# Designing a minibinder for V-type ATP synthase subunit F

The surface covered by this binder was a largely hydrophobic patch, formed by a helix and the neighbouring strands, with charged residues along one edge. It belonged to V-type ATP synthase subunit F from a Methanomicrobiales archaeon.

Target sequence: MKMAVLGDEDLVWGMMLAGIRKARITKGPDDTREALNEWLRSPEIGVILLAGYAADQVRPFLSTVRKSRRLYPLIIEIRDESRRESNQSDPVGSERMGGTHGEGSHG

Starting binder, 91 residues: SKKKKLKKLLKSHKKTRKAFNKVSDLILNGENISKEEIINKSNDYSDELIPLAKKAKSKEERRKVLIKLLIILAQSFKKIVRMFKKVLKED

Co-folded model of the target and the binder:
């Protein structure tokens, strides 16, 4: 099985540098749905890496896919680290990549 | 220096690619990963993952840690790409 990537330019180029060959820079929600439909029909694809913002734009579509009894592909959302790095009064964030924790941690 | 910055980025890219390929293979193939190996990989990339890796008792829990690690590695690749763009634009 292989991985595919769908999202913004930086994610797509980064994953191509990592060796992923099924890659698409989305042009918007319709384009995202088109690529996902194509890859959901491809039995060789086991994982789709999907940019978080693109997932947000097609949330109802993703809900339908996740309610199906499909085991593959696994759709993993890759969200930018946006936790408190932009002028928030929270503790020093990090020059390092952020954690995987959701934005719900006020959080 | 530009040459020094590019060398550092290439070294970081090679390290991140190796980790990404290993984690990807484990996820795609459904292979067992030892608790020790997942802790070591987590320690390299996220202090937040170390407690989760140590608590993971089952194959399913370790797989969830692997997925979180894959996400962190993908985010690292995005940062590496942005840094390459920045260094190259300084020309």
């Amino acid at each position: 099985m292989k991985m595919a990537v769908l999202g913004d330019e930086d994610l797509v180029w980064g994953m191509m540098l990592a060796g992923i060959r099924k890659a698409r820079i989305t042009k918007g929600p319709d384009d995202t749905r088109e690529a996902l439909n194509e890859w959901l029909r491809s039995p060789e694809i086991g994982v789709i890496l999907l940019a978080g913002y693109a997932a947000d734009q097609v949330r109802p579509f993703l809900s339908t896919v996740r309610k199906s009894r499909r085991l593959y592909p696994l759709i993993i959302e890759i969200r930018d680290e946006s936790r408190r790095e932009s002028n928030q009064s929270d503790p020093v964030g990090s020059e390092r990549m952020g954690g995987t924790h959701g934005e719900g941690s006020h959080g | 220096s530009k040459k020094k910055k590019l060398k550092k980025l290439l070294k970081s890219h090679k390290k991140t690619r190796k980790a990404f390929n290993k984690v990807s293979d484990l996820i795609l193939n459904g292979e067992n990963i030892s608790k020790e190996e997942i802790i070591n990989k987590s320690n390299d990339y996220s202090d937040e993952l170390i407690p989760l890796a140590k608590k993971a008792k089952s194959k399913e829990e370790r797989r969830k840690v692997l997925i979180k690690l894959l996400i962190i590695l993908a985010q690292s690749f995005k940062k590496i790409v942005r840094m390459f763009k920045k260094v190259l634009k300084e020309d």

Every structure and binding outcome here was computed rather than measured.

In the starting model, binder helices 1 and 4 lay across target M3, M15, A18, I76 and I78, while basic residues on helix 4 met the acidic edge at target D8, E9, D10 and D80. Each design was made from the best one so far, called the reference, and compared with it. Residues belong to the binder unless marked as the target's.

1. The first design combined N21V, A74L and S76F. N21 had grazed target A18, A74 had sat against target M15 and I78, and S76 had made no lasting contact. Predicted affinity fell sharply, and the starting binder remained the reference. No reliable pose emerged. Leucine may have been too large for alanine's space, though the other replacements could have contributed.

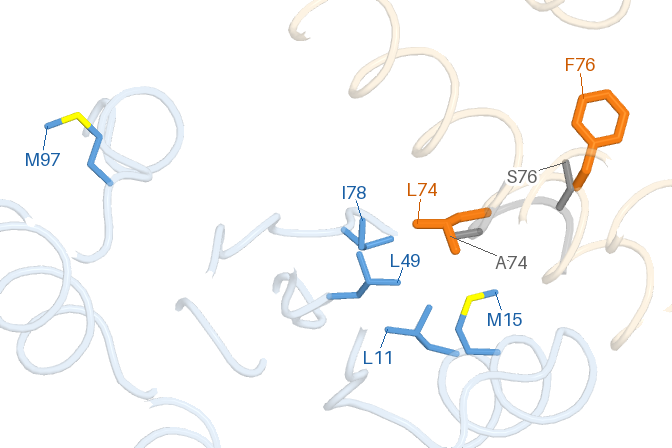
A74L and S76F near target L11, M15, L49 and I78, with old side chains gray, new ones orange and target residues blue. Throughout, dashed lines are the polar contacts of just the one model drawn; only those that persist from model to model count as bonds in the text.

2. L28N replaced a helix 1 leucine that had nestled among target M1, K2, M3, G46 and V47. Here was the result: the design was predicted to bind worse, and was dropped. The pose moved, and asparagine reached only target M3. A polar amide probably made a poor substitute for leucine on this greasy surface.

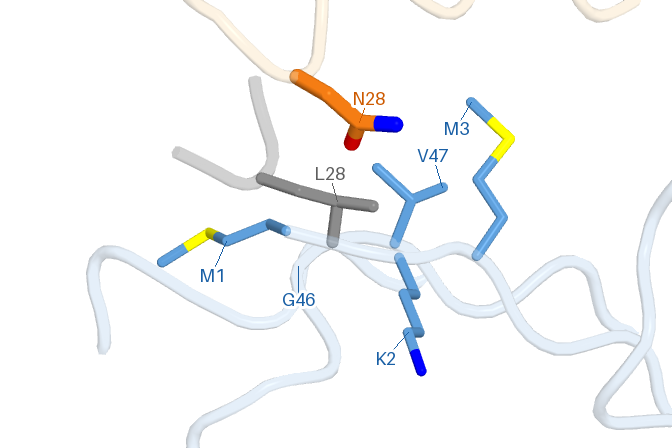
L28N beside target M1, K2, M3, G46 and V47.

3. I33M, F77I and K78T came together. I33, in a loop, had no steady target partner. On helix 4, F77 had covered target G14, M15 and A18, while K78 had rested on target D10 and L11 and formed salt bridges with target D8 and D80. Once these replacements were introduced, the modelled interaction strengthened, and this design became the reference. M33 stayed uninvolved, I77 kept target G14 and M15, and T78 kept target D10 and L11. In the altered pose, F20 reached target L49, I67 left target L74, and R82 paired with target D8 while nearing the like-charged target R83. Smaller side chains may have let helix 4 settle better, but no single replacement could be credited.

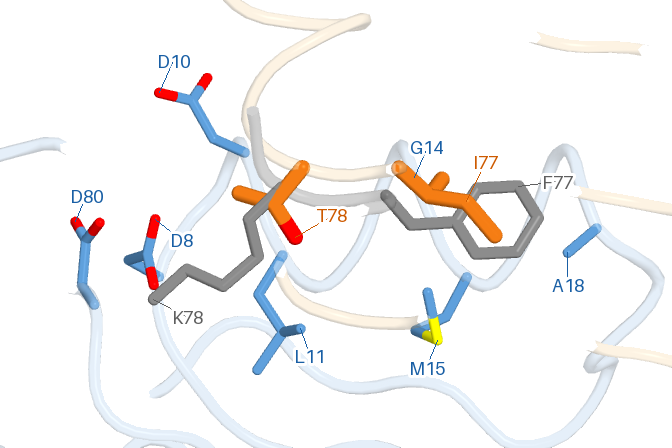
K78T and F77I with target D8, D10, L11, G14, M15, A18 and D80.

4. R63K, I71T and T78A all fell on helix 4. R63 had brushed target L74, I71 had leaned on target I76 and I78, and T78 had met target D10 and L11. Computed affinity worsened greatly, so the reference stood. K63 still brushed target L74, but T71 kept only target I78, A78 kept only target L11, and R82 lost its bridge to target D8. The losses around positions 71 and 78 were plausible causes, alone or together.

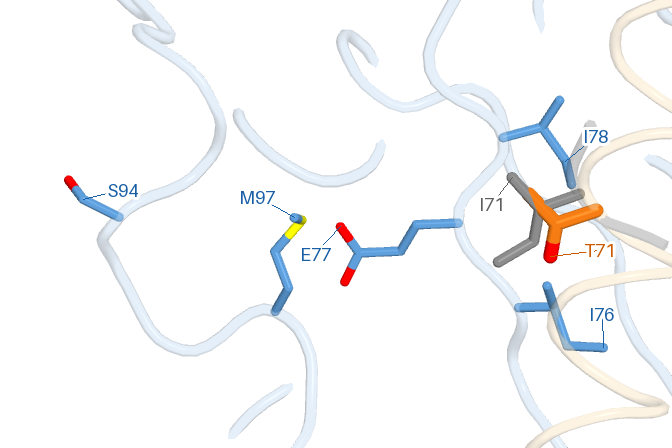
I71T near target I76, E77 and I78.

5. A74K put lysine where alanine had fitted against target M15 and I78. This variant was expected to bind far worse, and was discarded. The model offered no dependable pose. As with the earlier leucine, a lack of room was a likely problem, perhaps compounded here by burying a charge.

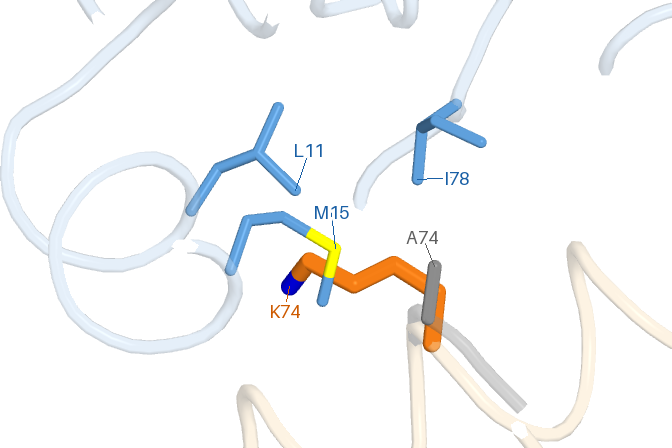
A74K laid onto the earlier design's pose, with target L11, M15 and I78.

6. The next design carried F20W, L28F and R82S. F20 had contacted target M15, A18, I20 and L49, and L28 had occupied its site around target M3. R82 had formed salt bridges with target D8, D10 and D80 and a hydrogen bond with target S82. With these replacements in place, the predicted interaction weakened severely, and none was kept. The binder shifted: W20 traded target A18 for target M3, which F28 and L70 both lost, and the new serine only skimmed target D10. Losing arginine's bridges probably hurt, although the larger rings may also have unsettled the fit.

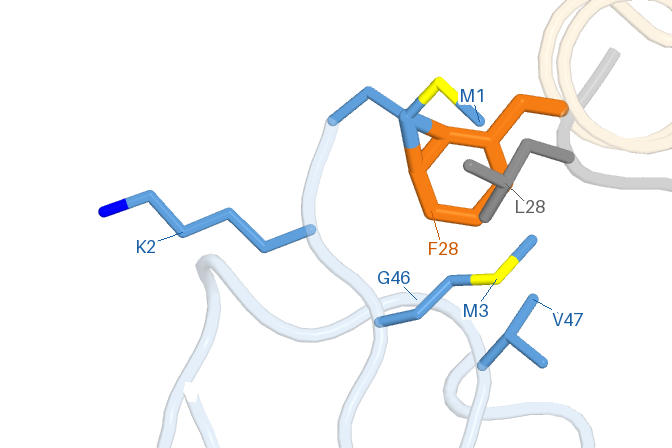
L28F among target M1, K2, M3, G46 and V47.

7. I77M, K85R and K86R changed the far end of helix 4. I77 had touched target G14 and M15, K85 had paired with target E9 and D10, and K86 had no regular partner. Predicted affinity was roughly maintained, and the reference stayed. M77 lay on target M15 and A18, and R85 preserved the salt bridges. H13 gained a hydrogen bond to the backbone of target G14, while R82 lost target D8. These conservative replacements seemed to balance out.

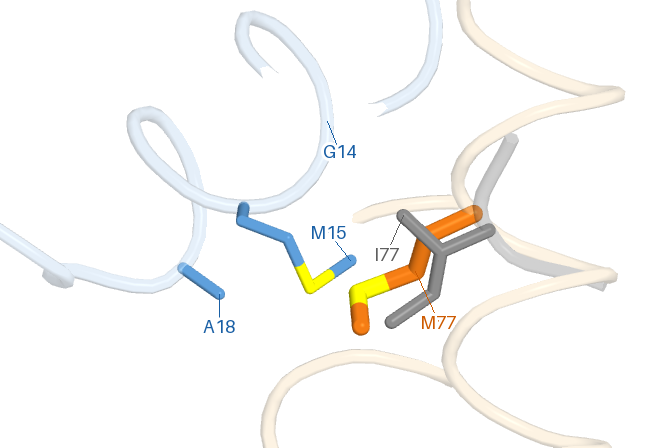
I77M beside target G14, M15 and A18.

8. L70H replaced a helix 4 leucine that had rested on target M3. The upshot was about the same modelled binding, so leucine stayed. Histidine touched target M3 and L49, suggesting that its ring could supply comparable packing.

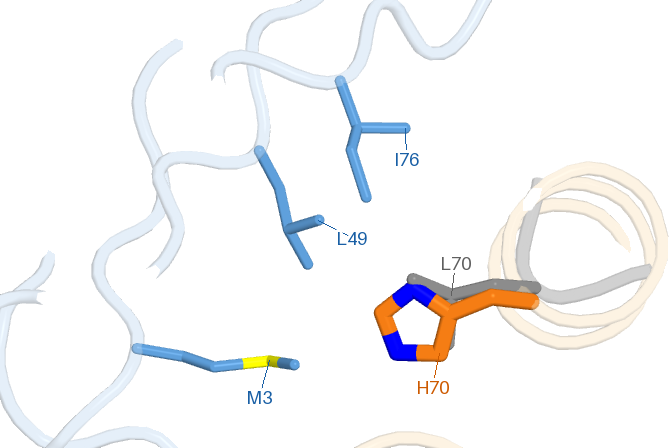
L70H with target M3, L49 and I76.

9. K55R altered a helix 3 residue with no sustained target contact. Once arginine was introduced, the computed interaction persisted almost unaltered, and the reference held. Arginine found no partner either, which likely explained the indifference.

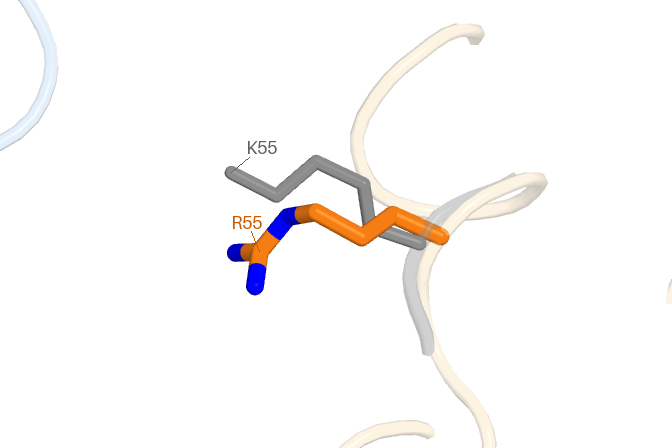
K55R with the old binder laid onto the new pose and no target residue close enough to draw.

10. T78L replaced the threonine lying against target D10 and L11. Predicted affinity worsened, and threonine was retained. Leucine kept those neighbours and also reached target D80. Pressing a larger hydrophobic group against carboxylates may have deprived them of water without offering a polar partner.

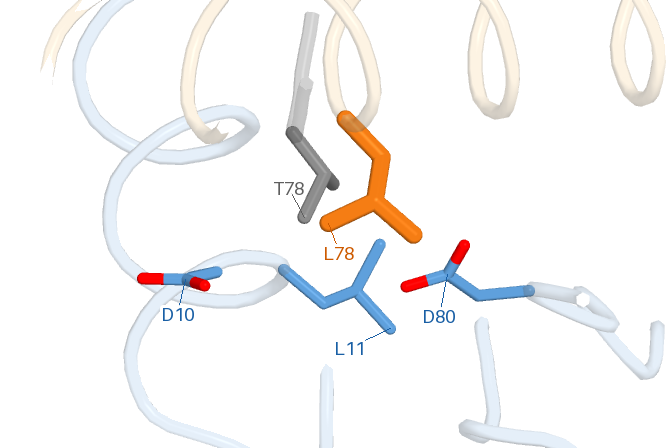
T78L near target D10, L11 and D80.

11. K86L changed a lysine near the end of helix 4 that had not steadily engaged the target. This design was expected to bind about as well, and was not adopted. Leucine also stayed clear, so charge at this position apparently mattered little.

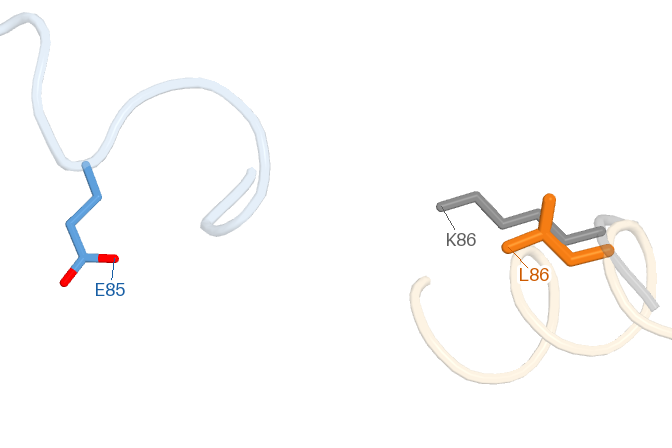
K86L with target E85.

12. I67S replaced a helix 4 isoleucine tucked against target I76 and M97. With serine there, the modelled interaction weakened greatly, and the reference was kept. Serine hardly reached target I76, and closer contact between R63 and target L74 did not compensate. The site probably needed hydrophobic bulk.

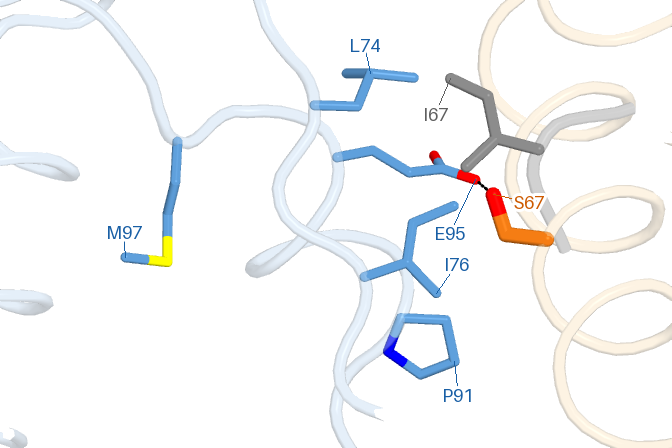
I67S near target L74, I76 and M97.

13. R63K returned alone, replacing the arginine that had brushed target L74. Computed affinity was essentially maintained, and arginine stayed. Lysine made the same glancing contact. This pointed to I71T, T78A or both as the trouble in design 4.

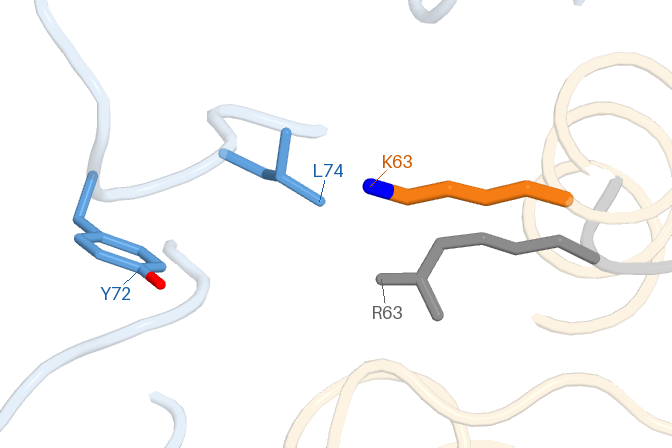
R63K beside target Y72 and L74.

14. I71D put aspartate where isoleucine had leaned on target I76 and I78. Here was how it fared: it was predicted to bind better, and became the reference. D71 still touched target I78, and engaged target R79 through a salt bridge and a hydrogen bond to its backbone, a bond that Q75 gave up. E48 on helix 3 also paired with target R79, and I67 regained target L74. These gains presumably outweighed L70 leaving target M3 and K68 sitting near the like charge of target R79. The earlier threonine had offered no negative charge to make up for lost packing.

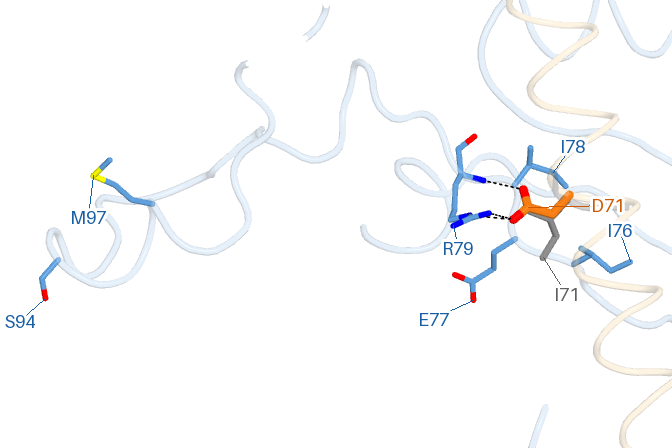
I71D with target I76, E77, I78 and R79.

15. H13F replaced a helix 1 histidine that had only grazed target L17. Once phenylalanine was introduced, the predicted interaction strengthened, making this the new reference. F13 settled against target L17, probably because a nonpolar ring suited the leucine better than histidine had.

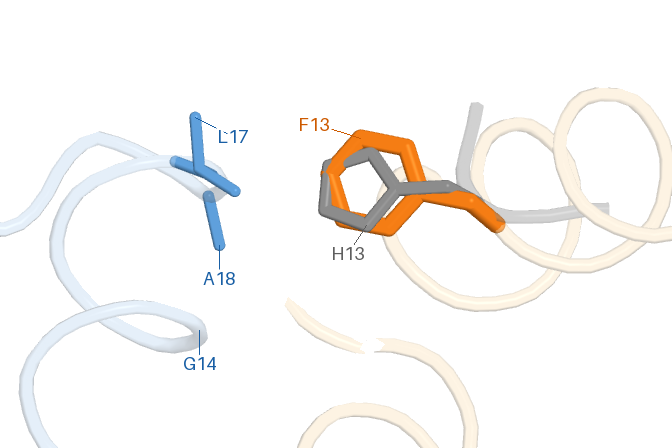
H13F near target G14, L17 and A18.

16. F13W, N21K and I77E were combined. F13 had rested on target L17, N21 had skimmed target A18, and I77 had covered target G14 and M15. Modelled affinity dropped steeply, and the reference stood. In a changed pose, W13 still met target L17, K21 had no stable partner, and E77 lay over target G14, M15 and A18. Placing a carboxylate on that nonpolar surface was a plausible cause, though it was never tested alone.

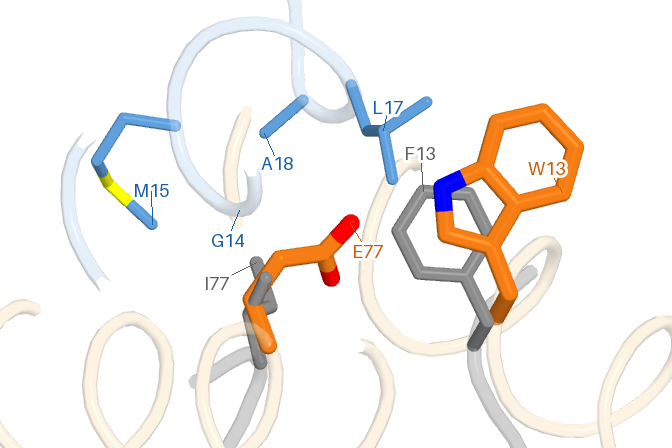
I77E and F13W with target G14, M15, L17 and A18.

The best binder overall was design 15, which carried H13F, I33M, I71D, F77I and K78T. It was predicted to bind far better than the starting binder, with a confidently modelled interface.

Final sequence: SKKKKLKKLLKSFKKTRKAFNKVSDLILNGENMSKEEIINKSNDYSDELIPLAKKAKSKEERRKVLIKLLDILAQSITKIVRMFKKVLKED

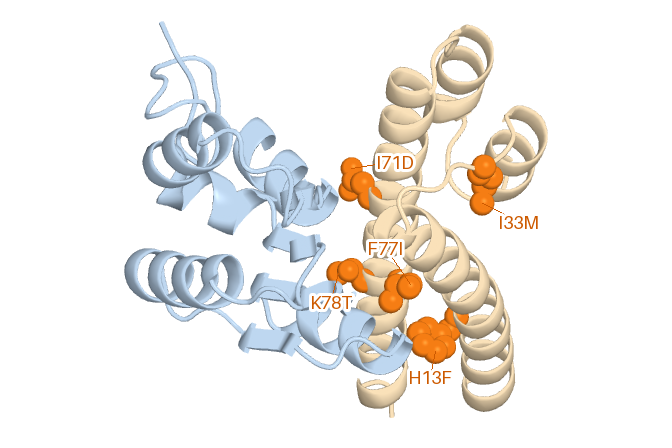
The final complex, with the target pale blue, the binder pale orange and side chains that differ from the start as orange spheres.

The predictions favored a hydrophobic centre for this interface. On helix 1, that meant F13 on target L17, F20 among target M15, A18, I20 and L49, and L28 around target M3 and V47. On helix 4, it meant a bulky I67 on target L74 and I76, a tiny A74 against target M15 and I78, and a nonpolar residue such as isoleucine at 77.

Around that centre, they favored complementary charges: D71 and E48 for target R79, and R82 and K85 for the acidic edge around target D10, with a compact threonine at 78. Positions 55, 63, 70 and 86 tolerated the replacements tried. The clearest things to avoid were small polar residues at 28 or 67, lysine at 74 and leucine at 78. Less certainly, because the evidence came from combined replacements, the predictions also argued against leucine at 74, an acid at 77 and removing the arginine at 82.